The target is a bacterial bis(5'-nucleosyl)-tetraphosphatase (asymmetrical).

Target sequence: MALREHSAGFIVFRRRDGLLEVLLIRSSEYSYWGFPKGLVDEGESDEEAARRELAEETGLTDIEVVDGFKTTDKYFYQREGKRIFKTVTFFAAFARSGEVRLSYEHSDYMWVEAHKALSLIKYKSLKEVLRQALQFLGYEEGEEQQDECGGGAAED

Starting minibinder sequence: QKKSKWDQYRDRLEELMEEAPGLFDVAEEAWENKWNFDKKVNKYREKAREEFRKNLPDASEEEIEEKTEEFLELIRELIKEYLKQFQ

Here is the predicted structure of the unmutated complex.
């Protein structure tokens, strides 16, 4: 029988030099970029877990949560002979202050312009999670935007 | 109390995986390629068929094919439910 895991995390943004930047982190064990997240403990809400994991993994606590945004990633994976159905709830937030200080579980972080972040994220489902956050924030310049008004654009 | 479509399909998928545990590996690969599932479905069908034959040696070929197609349809429905949030 497969196990079920539920995690929560944050897509963390900041505004720097007129740009919208996204925090990406990379675990010491794996070499692909993602967002801070961790297992939701018994008795915790998803947002409580996301805040706790953000603080534990990155030291960031001074954030403004984006009201009304939530999206979910789902996938299957295996670890140590266990089969897992995984869900991850992502919230979004803006960092107000504070420096990133990684826990030992992560080897690297970067703040990167949001469209570049899309190119650095390896997994398509995680790219789509970021796209949902960017669309919610109204940040639509860059990749494959075809909804420009200017002369009879049609929607499908 | 109502199970979502996601929960219903996942629960049935788990039942099939109990019969043929190697199906999890097939489901994982199919899920990693979810945007191309239909283009690769014959690959997944062959792998799932092999897992059912291995684990159900007394099953008829008709039964193997029925379970194989049910597995594939469950994966397709799970992908469809997941992708709805991006529309």

All structures and binding effects described here are predicted by computation, and none has been measured.

## Step 1: Arg10 to Met

Arg10, in the binder's first helix, lies against the target's Phe85 and Arg4, bringing like charges together. With Met here, predicted affinity increases, and the variant becomes the incumbent, the best design so far and the base for further mutations.

Met10 keeps the Phe85 contact, and binder Trp6 joins it as Glu14, Met17 and Phe24 leave that ring. The likely benefit is hydrophobic packing without repulsion from Arg4.

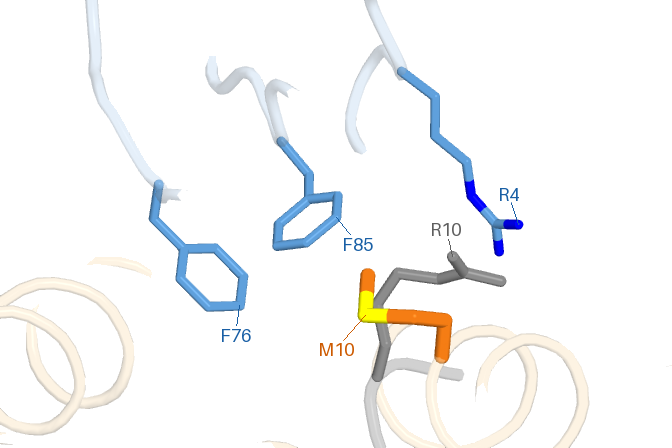
Arg10 (gray) to Met (orange), with target Arg4, Phe76 and Phe85 in blue. In every panel, a dashed line is a polar contact in that particular model; the text follows the consensus of the predictions, so the two can differ.

## Step 2: Pro21 to Tyr

Pro21, in the binder's second helix, only grazes target Arg83. Tyr is predicted to be very harmful and is discarded.

The variant has no reliable bound pose, so its contacts cannot be read. A large ring may simply not fit here.

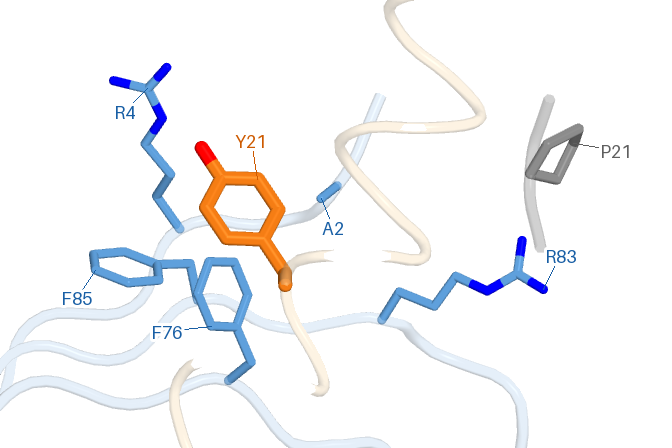
Pro21 to Tyr, overlaid on the earlier pose, near target Arg83, Phe76 and Phe85.

## Step 3: Phe24 to Tyr

Phe24, also in helix 2, nestles among target Ala2, Phe76, Tyr77, Gln78, Arg83 and Ile84. Adding a hydroxyl decreases predicted affinity, so Phe stays.

Tyr24 hydrogen-bonds to the backbone of Tyr77 and Ile84, but binder Asp25 and Glu28 lose their bonds to Gln78. Accommodating the hydroxyl probably costs the neighbors more than it earns.

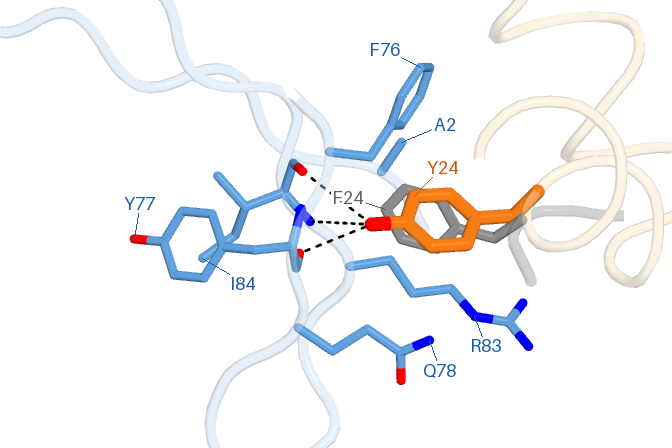
Phe24 to Tyr among target Phe76, Tyr77, Gln78, Arg83 and Ile84.

## Step 4: Glu28 to Gln and Glu32 to Asp

Further along helix 2, Glu28 rests on target Phe76 and hydrogen-bonds to Gln78, while Glu32 brushes Tyr123. The double mutant is predicted to bind more tightly and becomes the incumbent.

Gln28 keeps the old contacts and adds a hydrogen bond to the Phe76 backbone; Asp32 has no lasting contact. An amide can donate hydrogen bonds where a carboxylate only accepts them, a plausible advantage, but neither mutation is tested alone.

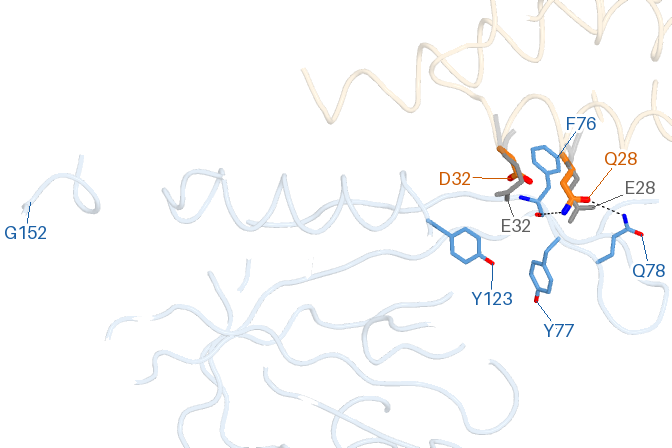
Glu28 to Gln and Glu32 to Asp, with target Phe76, Gln78 and Tyr123.

## Step 5: Tyr82 to Arg

Tyr82, in the binder's fourth helix, covers target Asp73 and Lys74 and hydrogen-bonds to the Thr72 backbone. Predicted affinity decreases with Arg, and the incumbent stands.

Arg82 keeps the backbone bond and forms a salt bridge with Asp73, but no longer packs against Lys74, and binder Gln85 loses a bond to Thr72. The charge pair apparently cannot replace the ring's packing.

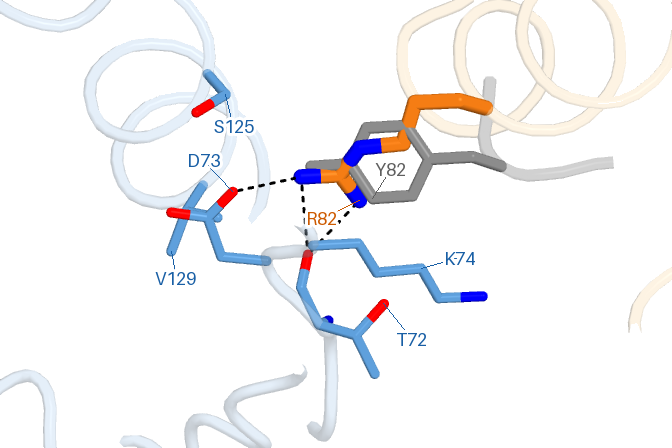
Tyr82 to Arg beside target Thr72, Asp73 and Lys74.

## Step 6: Glu14 to Val

Glu14, in helix 1, forms a salt bridge with target Arg4. The Val variant is predicted to bind more weakly and is dropped.

Val14 merely skims Met1 and Arg4. Losing the charge pair is the likely cause, consistent with step 1 in marking Arg4 as a charge to complement.

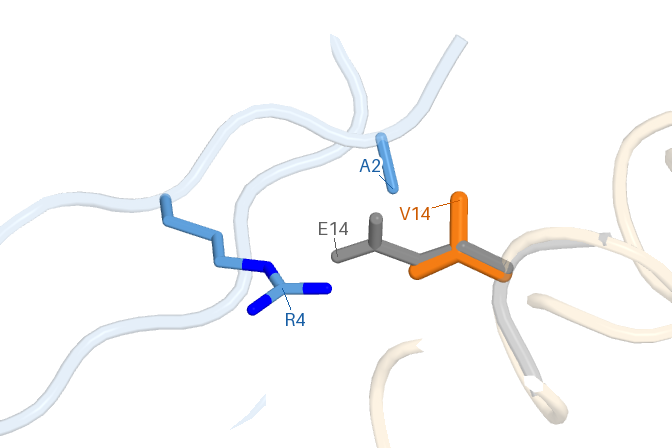
Glu14 to Val near target Ala2 and Arg4.

## Step 7: Phe86 to Asn

Phe86, in helix 4, leans on Glu128 and Gln132 of a target helix. Asn is predicted to be harmful, so Phe remains.

Asn86 hydrogen-bonds to Thr71 and, through its backbone, to Gln132, while binder Gln85 loses its own Thr71 bond. A broad nonpolar contact seems to have been traded for little net polar gain.

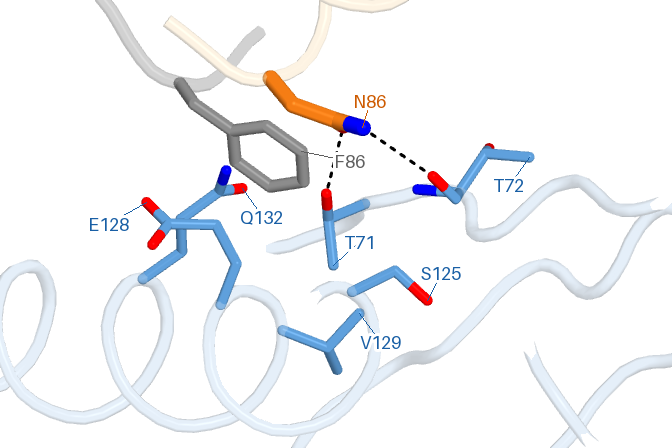
Phe86 to Asn, with target Thr71, Glu128, Val129 and Gln132.

## Step 8: Tyr9 to Lys

Tyr9, in helix 1, has no persistent contact with the target. Lys increases predicted affinity and is carried forward.

Lys9 makes no stable contact either, though binder Met10 now packs against Arg4 and Trp31 against target Phe85. The effect is presumably indirect, and the contacts do not reveal its cause.

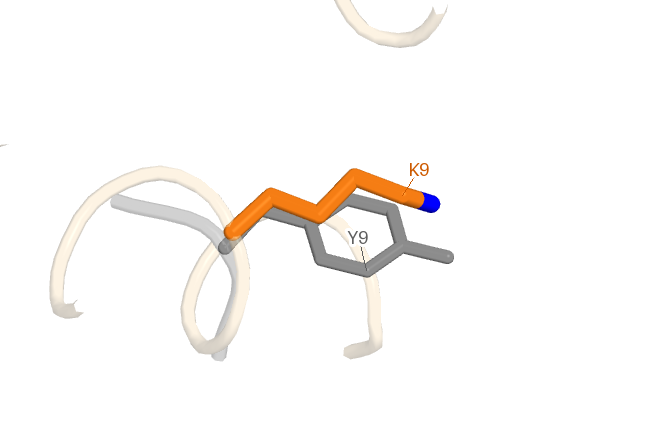
Tyr9 to Lys, with no target residue near enough to be drawn.

## Step 9: Lys34 to Arg

Lys34, in the binder loop after helix 2, lightly touches target Ser125 and Gly151. With Arg, the design is predicted to bind more weakly, and the incumbent is kept.

Arg34 grazes Asp73, Lys74 and Ser125. The contacts gained in step 8 disappear, as does binder Tyr82's bond to the Thr72 backbone. A bulkier positive group near Lys74 may unsettle the fit.

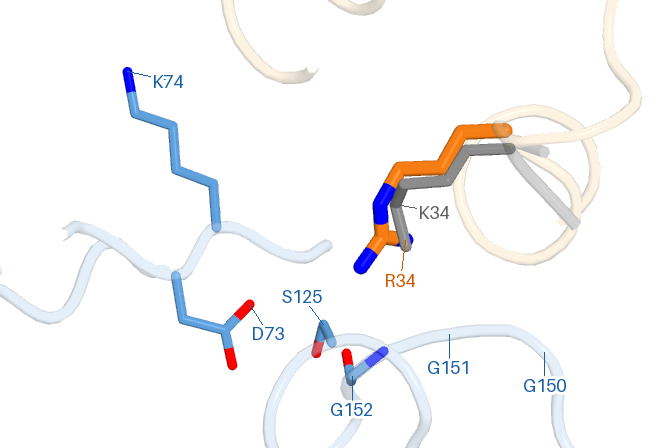
Lys34 to Arg near target Asp73, Lys74 and Ser125.

## Step 10: Trp35 to Gln

Trp35, in the same loop, lies across Lys124, Ser125 and Glu128 of the target helix. Predicted affinity decreases with Gln, which is rejected.

Gln35 holds on to none of them, binder Trp31 slips off Tyr75, and Tyr82 loses its Thr72 backbone bond. The large indole probably anchors this loop in a way a smaller, polar group cannot.

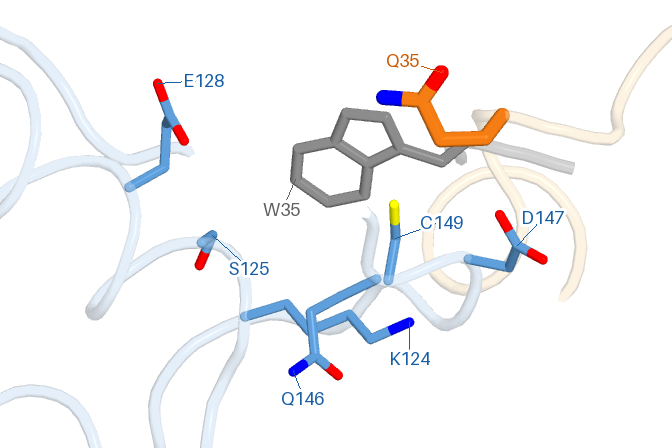
Trp35 to Gln beside target Lys124, Ser125 and Glu128.

## Step 11: Pro21 to Val

In the incumbent, Pro21 of helix 2 hydrogen-bonds through its backbone to target Arg83. Val is predicted to be harmless but no improvement, so Pro stays.

Val21 makes only glancing contact with Arg83. Neither proline nor that bond appears essential, suggesting that Tyr's problem in step 2 is its size.

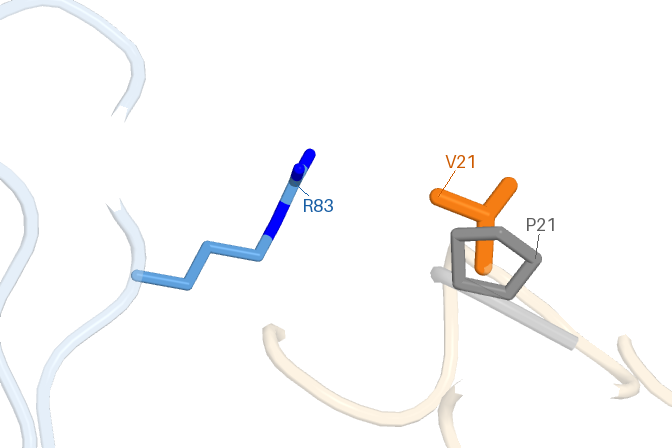
Pro21 to Val next to target Arg83.

## Step 12: Gln85 to Tyr

Binder Gln85, in helix 4, hydrogen-bonds to target Thr71 and Thr72, including the latter's backbone. Tyr is predicted to be harmful and is not kept.

Tyr85 makes only a backbone bond to Gln132. Binder Tyr82 gains a bond to the Lys74 backbone, but Gln28 loses its bond to Phe76. The threonines likely prefer a flexible amide that can both donate and accept.

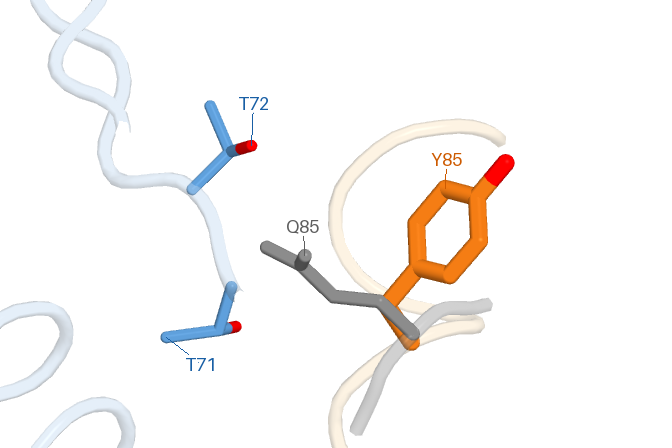
Gln85 to Tyr facing target Thr71 and Thr72.

## Step 13: Phe86 to His

Phe86 of helix 4, still resting on target Glu128 and Gln132, is now changed to His. Predicted affinity decreases sharply, leaving the incumbent in place.

His86 hydrogen-bonds to the Thr72 backbone and gives up the helix packing. Binder Trp35 also loses Lys124, and the step 8 contacts vanish. Together with Asn, this suggests a need for nonpolar bulk, though the contacts do not explain why His fares so poorly.

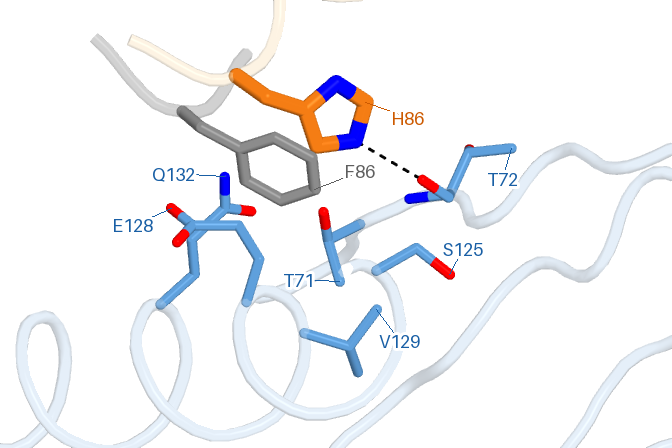
Phe86 to His, with target Thr72, Glu128, Val129 and Gln132.

## Step 14: Ala27 to Val

Ala27, in helix 2, sits against target Phe76. The Val variant is predicted to bind more weakly and is set aside.

Val27 still touches Phe76, but binder Met10 leaves Arg4 and meets that ring, and Trp31 loses target Phe85. A branched side chain may crowd this spot, and Val also suits helices less well than Ala.

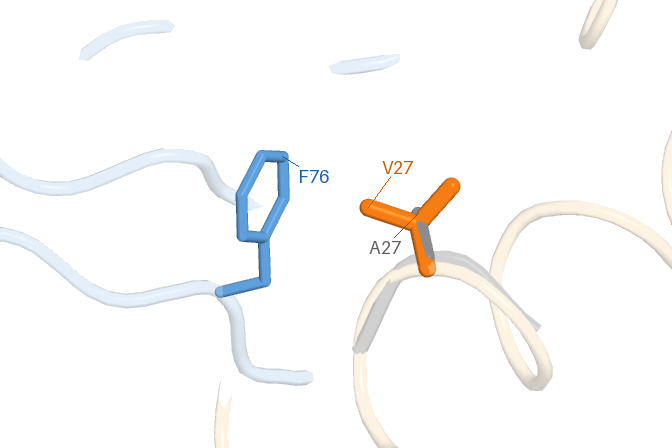
Ala27 to Val against target Phe76.

## Step 15: Lys34 to Met

Loop residue Lys34, with its faint contacts to target Ser125 and Gly151, is changed to Met. The mutation is predicted to be helpful and enters the incumbent.

Met34 has no lasting target contact, but binder Tyr82 gains a hydrogen bond to the Lys74 backbone. Given the result with Arg, removing positive charge near Lys74 is a reasonable, if unproven, explanation.

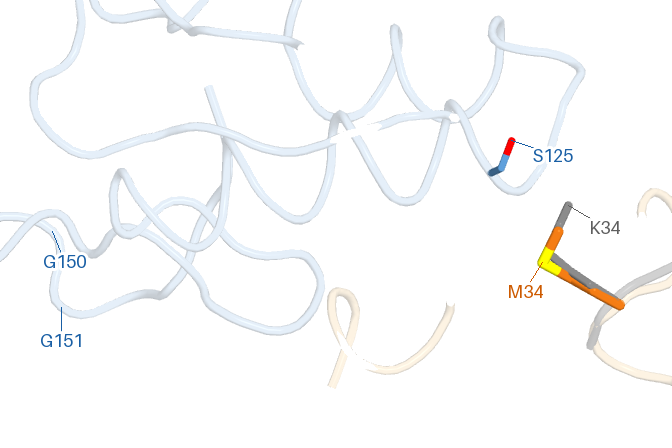
Lys34 to Met near target Ser125, Gly150 and Gly151.

## Step 16: Asp25 to Tyr

Asp25, in helix 2, hydrogen-bonds to target Gln78. With Tyr, predicted affinity is essentially unchanged, and Asp is retained.

Tyr25 packs against Gln78 and hydrogen-bonds to Arg83, apparently an even exchange.

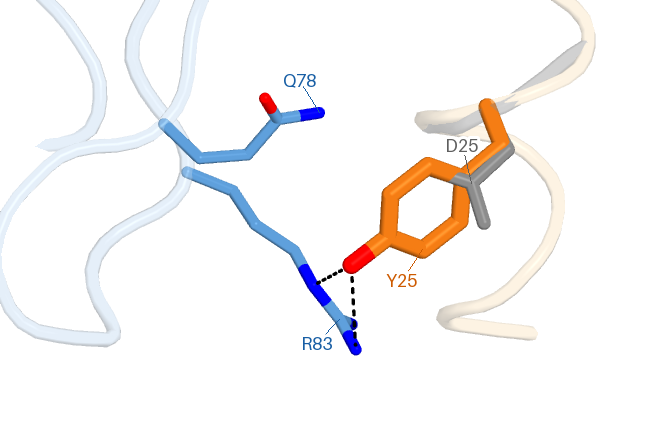
Asp25 to Tyr, with the old binder overlaid on the new pose, beside target Gln78 and Arg83.

## What the predictions favor

The best design is the step 15 incumbent, carrying Tyr9 to Lys, Arg10 to Met, Glu28 to Gln, Glu32 to Asp and Lys34 to Met. It has a confidently modelled interface and is predicted to bind much more tightly than the starting design.

Final sequence: QKKSKWDQKMDRLEELMEEAPGLFDVAQEAWDNMWNFDKKVNKYREKAREEFRKNLPDASEEEIEEKTEEFLELIRELIKEYLKQFQ

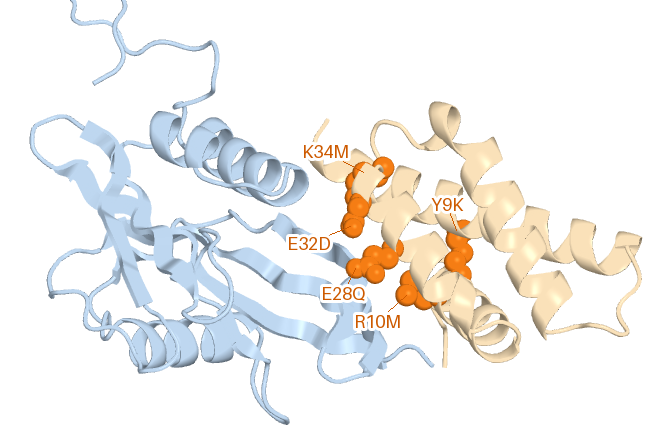
The final complex, with the target pale blue, the binder pale orange and the mutated side chains as orange spheres.

The predictions favor aromatic anchors. On the target's strands, binder Phe24 packs among Phe76, Tyr77 and Ile84, Trp31 (never varied) spans Lys74 to Phe76, and Tyr82 covers Asp73 and Lys74. On its helix, Trp35 and Phe86 cover the face from Lys124 to Gln132.

Around these anchors, they favor Met at binder position 10 and an acid at 14 to suit target Arg4, Gln at 85 for the threonines, and possibly Gln at 28 for the Phe76 backbone. Position 27 does best kept small, 21 compact and 34 uncharged. Lys is preferred to Tyr at 9, and 25 accepts Asp or Tyr.

They argue against positive charge at 10 and 34, a large ring at 21, and more polar replacements for the anchors, which lower predicted affinity even when they make new hydrogen bonds or a salt bridge.